# Substitutions in a nanobody against an integration host factor

The surface covered by this nanobody lay mainly along a helix near the C-terminus of the actinobacterial-type integration host factor from Corynebacterium. It offered hydrophobic side chains flanked by charged and polar ones.

Target sequence: MALPTLTPGQRKAALDAAHATRTARAQIKRNLKAGTLDPAQVLCSRGDKNIGGITVVQFIAALPRYGRARAKNICTELGIDPGKHLRALGDIQAFRLAHRITPTNKEN

Starting nanobody: QVQLQESGGGLVQAGGSLRLSCAASGNISSINIMGWYRQAPGKEREFVAAISRNGVIGYADSVKGRFTISRDNAKNTVYLQMNSLKPEDTAVYYCASDATPYWGQGTQVTVSS

The predicted pose of the binder on its target:
């Protein structure tokens, strides 16, 4: 067996870490839905462990006016596997995604 | 904030060439990616090319082999060399950056047959 059995203390710590991560990701999705968190900033921070485990489809579907069907269509358009985690996006993929989902045609 | 200024558009015959420039100013330390999008009348805005600070490049399939993106980090400027231009390349070309969600006025490229 390559992995040792966890002690009760190690198991509790792992469960606490998993809960903290799940809570943080849920809050990120709520803030995206509410429009209070900039999706471009989330994509810039995709290396963060709380953010990076969110899939591209989950991320897009969390945005206002986007559902899972629309999220999958955007992934197809951009050539991104919808199950890909945000941390796995290349710089150009993240750039294209940010501009595709940000409805900012404000005049300069 | 970051400001982007496009230049270099114009009228050119099919088969010809143009070079677009985009100079960035303001909070330039926040910029990793600069690139180009374009929008033809009645069409959706589409990705053309982008380049990262460390030289990672992406192109749309429709321009591969004809367009070359390059970057002068010292001048905070990106260039789009457009060769073998076709009438379907006619569009307003917009500079874009990961540091700003805003689109500028763009520069018109018109390719006559």
């Amino acid at each position: 067996m390559a992995l040792p059995t966890l002690t009760p203390g190690q198991r509790k710590a792992a469960l606490d870490a998993a809960h903290a991560t799940r809570t943080a990701r849920a809050q990120i999705k709520r803030n995206l839905k509410a429009g209070t968190l900039d999706p471009a900033q989330v994509l810039c921070s995709r290396g963060d462990k709380n953010i990076g485990g969110i899939t591209v489809v989950q991320f897009i579907a969390a945005l206002p006016r986007y559902g899972r069907a629309r999220a999958k269509n955007i992934c197809t358009e951009l050539g991104i596997d919808p199950g890909k985690h945000l941390r796995a996006l290349g710089d150009i993929q993240a750039f294209r995604l940010a501009h595709r989902i940000t409805p900012t045609n404000k005049e300069n | 904030q970051v400001q982007l200024q496009e230049s270099g558009g114009g009228l050119v015959q099919a088969g010809g060439s143009l070079r677009l420039s985009c100079a960035a100013s303001g909070n330039i330390s926040s910029i990793n990616i600069m690139g180009w999008y374009r929008q033809a009348p009645g069409k959706e805005r589409e990705f053309v090319a982008a380049i990262s600070r460390n030289g990672v490049i992406g192109y749309a399939d429709s321009v591969k082999g004809r367009f070359t993106i390059s970057r002068d980090n010292a001048k905070n400027t990106v260039y789009l060399q457009m060769n073998s231009l076709k009438p379907e390349d006619t569009a307003v070309y917009y500079c874009a950056s990961d540091a700003t969600p805003y689109w500028g006025q763009g520069t018109q490229v018109t390719v006559s047959s």

Numbering runs sequentially along each chain, without an antibody scheme. All structures and binding effects here are model predictions, and experiments might show otherwise.

Initially, the binder's N32 hydrogen-bonded to target D91, and its I33 lay against D91, I92 and F95. Binder Y37, A50 and A96 also met F95, while F47 rested on target R96. Target H99 touched binder Y37 and W103 and hydrogen-bonded to the S97 backbone. Each variant was compared with the parent sequence, meaning the best design up to that point.

## T100N/Y102D

T100N/Y102D was classified as neutral for predicted affinity. In CDR3, asparagine grazed target H99 as threonine had. Y102 had lacked a stable partner, and aspartate only brushed target N108, so little was exchanged.

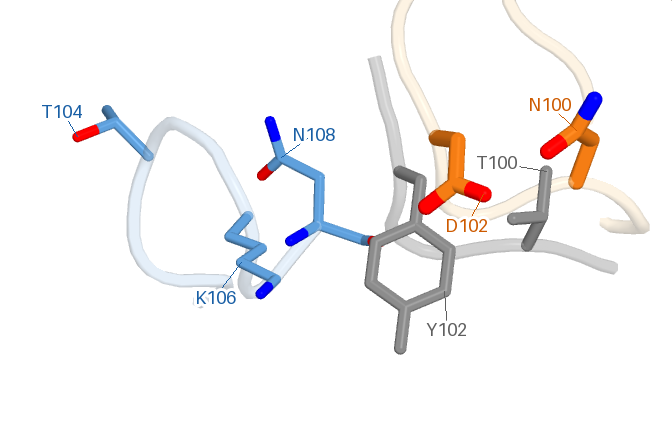
T100N/Y102D near target T104, K106 and N108, with old side chains gray, new ones orange and target residues blue. The close-ups each come from a single predicted structure, whose polar contacts are dashed; the text counts only contacts that most of the models share.

## N32Y/G35Q

As modelled, N32Y/G35Q was a large loss for binding. No reliable binding arrangement emerged. In the parent's CDR1, N32 had bonded to target D91 and G35 had skimmed F95. Glutamine may have crowded the space glycine left open.

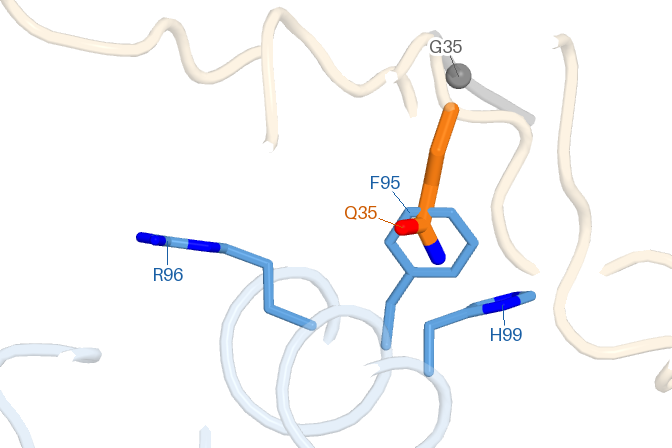
G35Q near target F95, R96 and H99, with the variant superimposed on the parent's pose.

## N32Y/Y102E

With N32Y/Y102E, the nanobody was predicted to be an essentially unchanged partner. Y32 retained the hydrogen bond to target D91 and also leaned against it, while E102 scarcely reached N105. Binder D98 replaced A96 against target F95. This tolerance of Y32 pointed to G35Q as the likelier problem in the previous variant.

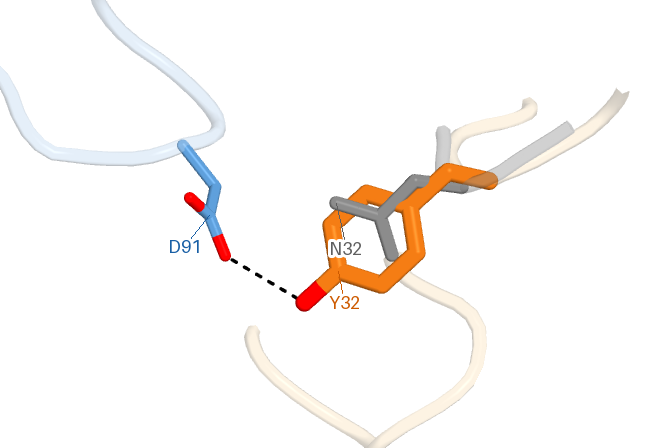
N32Y beside target D91.

## A50P/Y102A

Owing to A50P/Y102A, the modelled complex weakened. P50 in CDR2 added target I92 to alanine's contact with F95, and position 102 still had no lasting partner. These contacts did not explain the decline, though proline can disturb a β-strand.

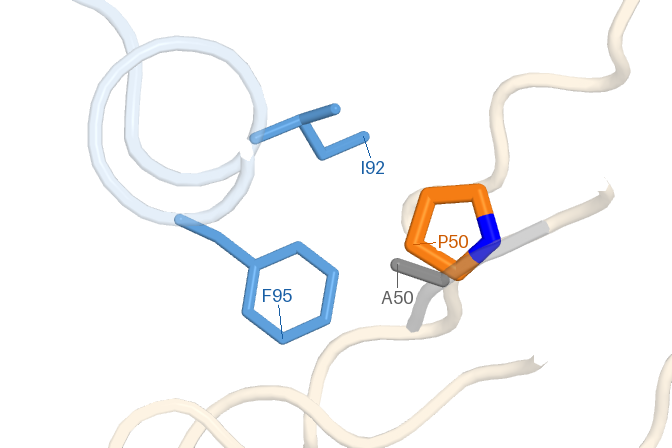
A50P beside target I92 and F95.

## G58E/T100E

G58E/T100E improved on the parent sequence in predicted affinity. Where G58 in CDR2 had only grazed target I92, glutamate lay against it and formed a salt bridge with R96. Position 100 left the edge of H99 and placed its new negative charge near target D38, normally an unfavorable pairing. The binder also shifted, bringing framework R45 against target T104, so the gain could not be assigned to one contact. This variant became the parent sequence.

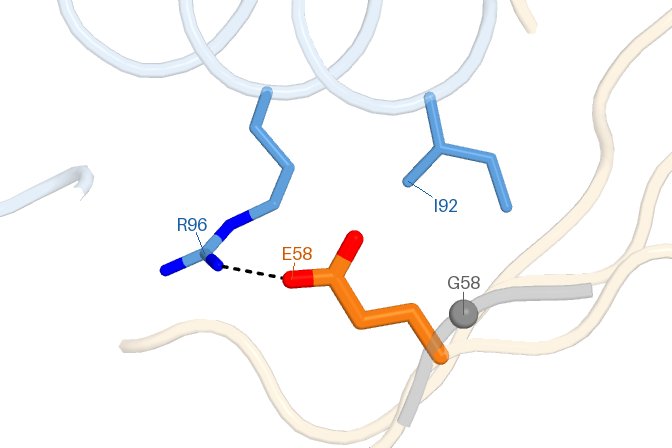
G58E beside target I92 and R96.

## A96Y/D98F

A96Y/D98F was expected to weaken binding sharply. The variant had no dependable placement. In CDR3, A96 had sat against target F95, and D98 had lightly touched C44 and F95. Two aromatic rings may have been too bulky there.

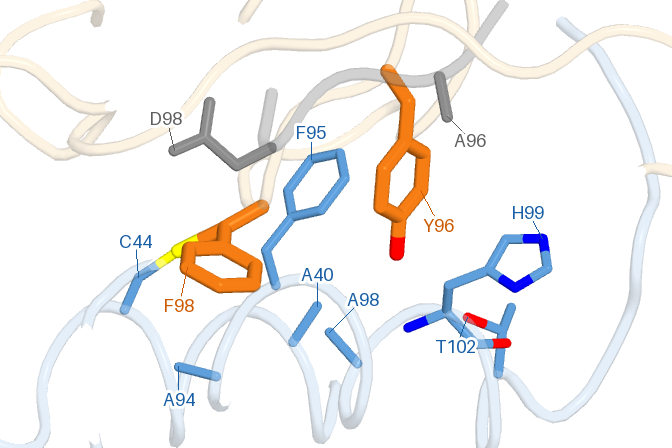
A96Y/D98F among target residues including C44, F95 and H99.

## I33A/A50F

I33A/A50F was classified as reducing predicted affinity. A33 kept target F95 but lost D91, while F50 added D91 to its contacts with I92 and F95. Despite new packing elsewhere, the binder's N32 hydrogen bond to D91 and E58 salt bridge to R96 both disappeared. Redistributing bulk may have disturbed the polar contacts around the hydrophobic patch.

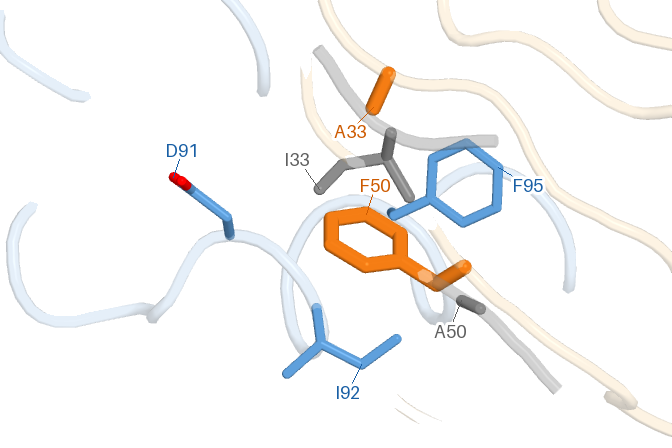
I33A/A50F beside target D91, I92 and F95.

## I33K/E100L

In the prediction, I33K/E100L was a severe loss for binding. No convincing arrangement was found. I33 had covered target D91 and F95, and a charged lysine plausibly suited the aromatic ring poorly. Leucine removed the charge near target D38, but its separate effect was unknown.

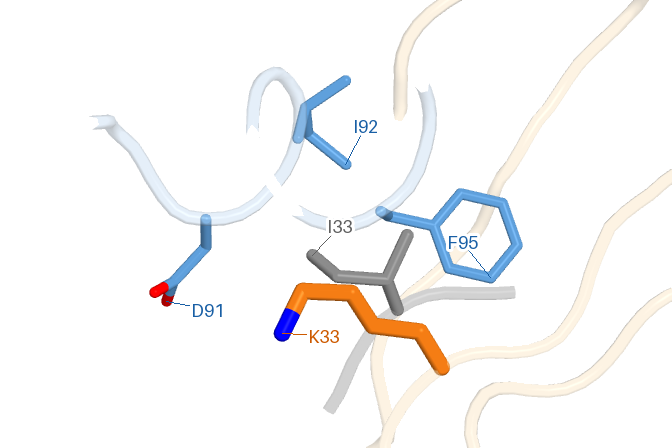
I33K near target D91, I92 and F95.

## G35L/S97G

G35L/S97G made the nanobody a much looser partner in the model. L35 pressed on target F95, which glycine had only skimmed. G97 merely brushed F95 and lacked serine's backbone hydrogen bond to H99. The binder moved, its I33 and Y37 leaving F95 and its R45 leaving T104. Leucine may have displaced these neighbors, while glycine may have loosened CDR3.

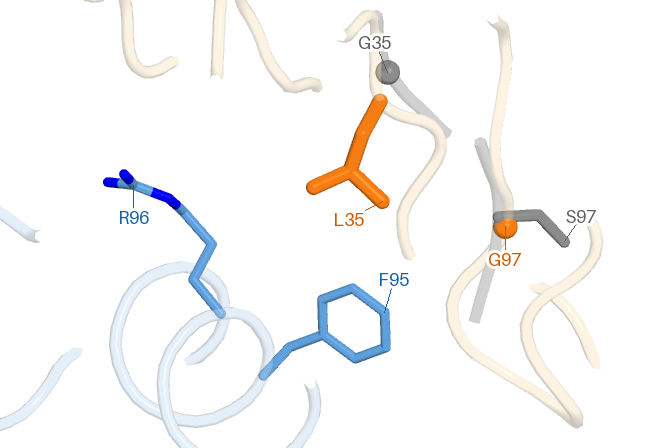
G35L/S97G near target F95 and R96, with the old binder superimposed on the new pose.

## V56L/E58M

With V56L/E58M, the computed complex weakened greatly. The binder could not be placed reliably. In CDR2, V56 had grazed target I92, while E58 had met I92 and paired with R96. Methionine could not form that salt bridge, but the former contacts alone did not account for so large a decline.

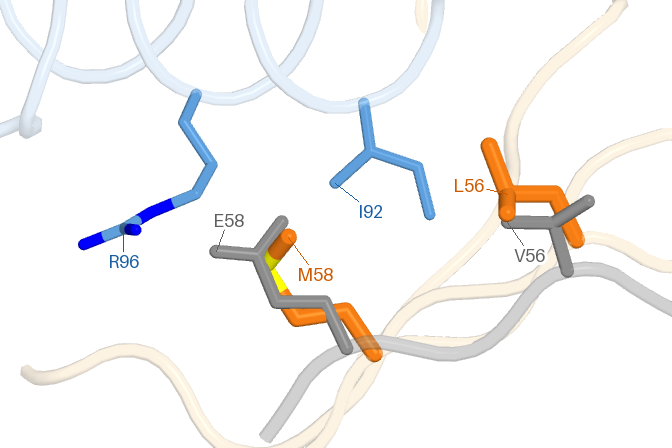
V56L/E58M near target I92 and R96.

## E100K/Y102T

E100K/Y102T showed no clear departure from the parent in predicted affinity. Lysine removed the like-charge pairing with target D38 but found no stable partner. In this parent, Y102 had hydrogen-bonded to D38 and lain against A40 and H99, whereas threonine only brushed H99. Binder P101 gained target A98, and R45 lost T104. These changes either balanced or mattered little.

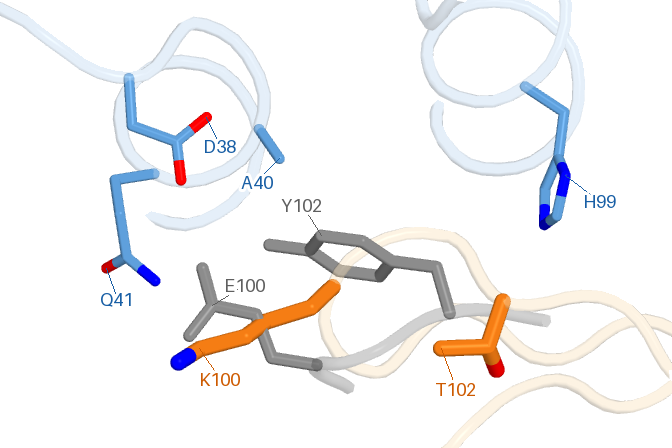
E100K/Y102T near target D38, A40, Q41 and H99.

## E58D/Y102S

E58D/Y102S was expected to leave binding about the same. The shorter aspartate stayed against target I92 but lost the salt bridge to R96. Serine gave up tyrosine's contacts with D38 and A40, keeping a faint touch on H99. Neither the bridge nor the ring appeared essential.

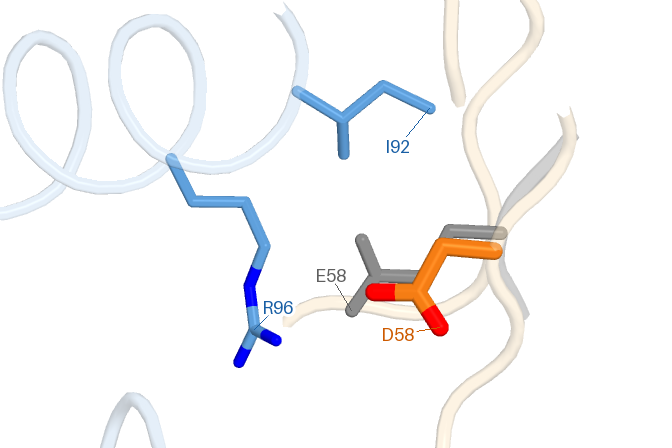
E58D beside target I92 and R96.

## I33V/S52N

I33V/S52N was classified as enhancing predicted affinity. The smaller valine preserved isoleucine's contacts with target D91 and F95. In CDR2, S52 had lacked a lasting partner, but N52 hydrogen-bonded to D91, an amide being a good donor for a carboxylate. That bond was a plausible source of the gain, although neither substitution was tested alone. Both were carried into the new parent sequence.

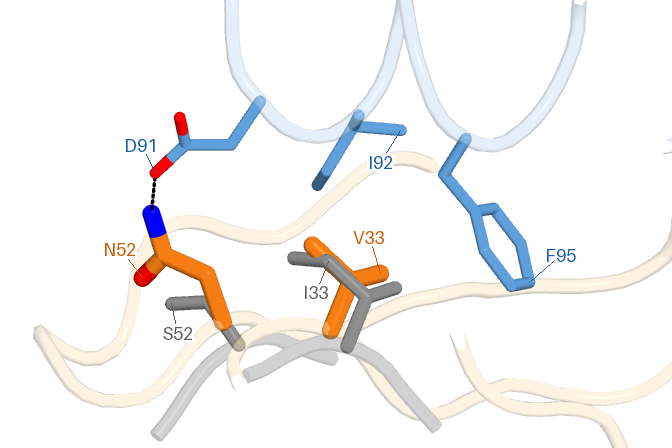
I33V/S52N beside target D91, I92 and F95.

## I57F/E58G

By the model's account, I57F/E58G was a non-event for binding. Phenylalanine only grazed target I92, like isoleucine before it. Returning to G58 removed the R96 salt bridge and most of that position's contact with I92, again suggesting that glutamate was dispensable.

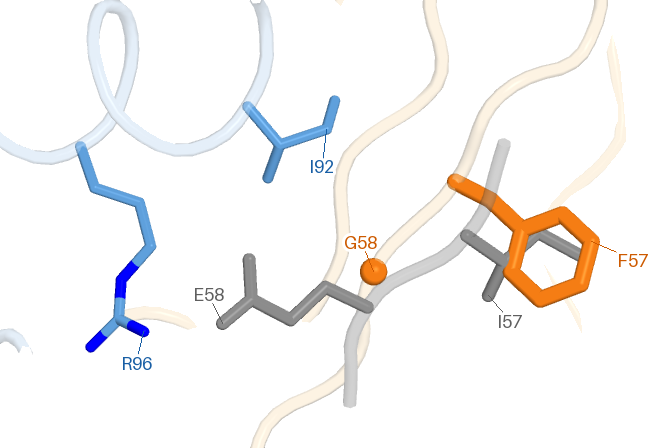
I57F/E58G near target I92 and R96.

## M34I/E58G

Carrying M34I/E58G, the nanobody remained a similar partner in the prediction. Neither residue at CDR1 position 34 engaged the target consistently. G58 again gave up the R96 bridge and only skimmed I92, while framework F47 gained target F95, perhaps compensating.

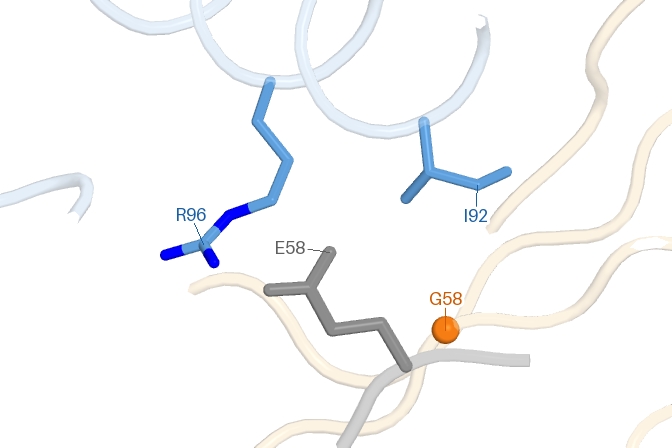
E58G near target I92 and R96.

## V33I/N52K

Owing to V33I/N52K, the predicted complex weakened. I33 added target I92 to valine's contacts. K52 lay against D91 and I92 and replaced asparagine's hydrogen bond with a salt bridge to D91, but binder N32 lost its own bond to that aspartate. The long lysine may have interfered with its neighbor, though the valine was reverted at the same time.

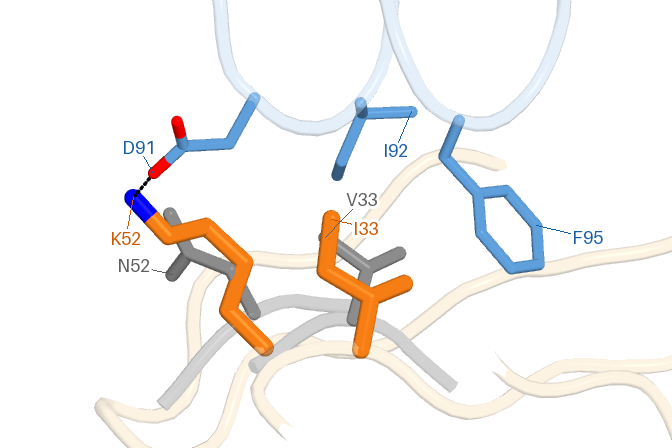
V33I/N52K beside target D91, I92 and F95.

## A96D/Y102N

A96D/Y102N declined from the parent in predicted affinity. D96 abandoned alanine's contact with target F95 to rest on and hydrogen-bond with H99, while the binder's S97 backbone bond to H99 vanished. N102 lost tyrosine's contact with target A40. Since position 102 had accepted other polar residues, placing a charge at 96 seemed the likelier cause.

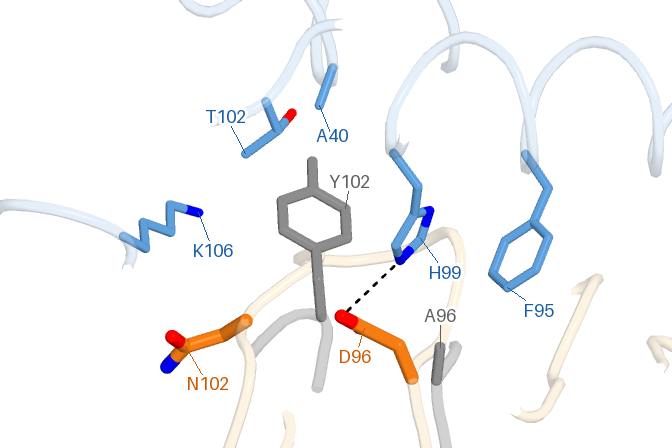
A96D/Y102N near target residues including A40, F95 and H99.

## What this target wants from a binder

The best design overall carried I33V/S52N/G58E/T100E. It was predicted to bind better than the starting nanobody, with moderate confidence in its interface.

Final nanobody: QVQLQESGGGLVQAGGSLRLSCAASGNISSINVMGWYRQAPGKEREFVAAINRNGVIEYADSVKGRFTISRDNAKNTVYLQMNSLKPEDTAVYYCASDAEPYWGQGTQVTVSS

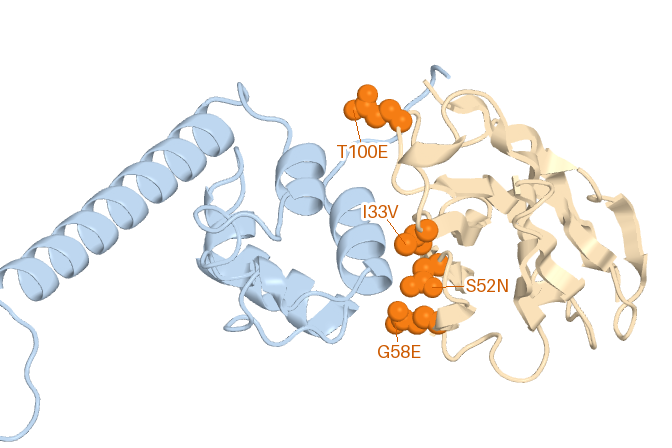
The final complex, with the target pale blue, the binder pale orange and side chains differing from the start as orange spheres.

The predictions favored a close nonpolar fit around target F95 and I92: valine or isoleucine at binder position 33, alanines at 50 and 96, Y37 alongside, and glycine at 35. At target D91, they favored neutral hydrogen-bond donors, N32 and N52, with tyrosine also tolerated at 32. Target H99 was held by the binder's S97 backbone, Y37 and W103, and target R96 by F47.

Binder E58 complemented R96, but aspartate and glycine were also tolerated, and positions 100 and 102 accepted varied polar or charged residues. The predictions argued against variants with added bulk at 35, 50 or 96/98, proline at 50, charge at 33, 52 or 96, or the V56L/E58M pair. Because substitutions came in pairs, these individual preferences remained inferences. Overall, the models favored adding a compatible contact while preserving the existing hydrogen bonds to D91 and H99.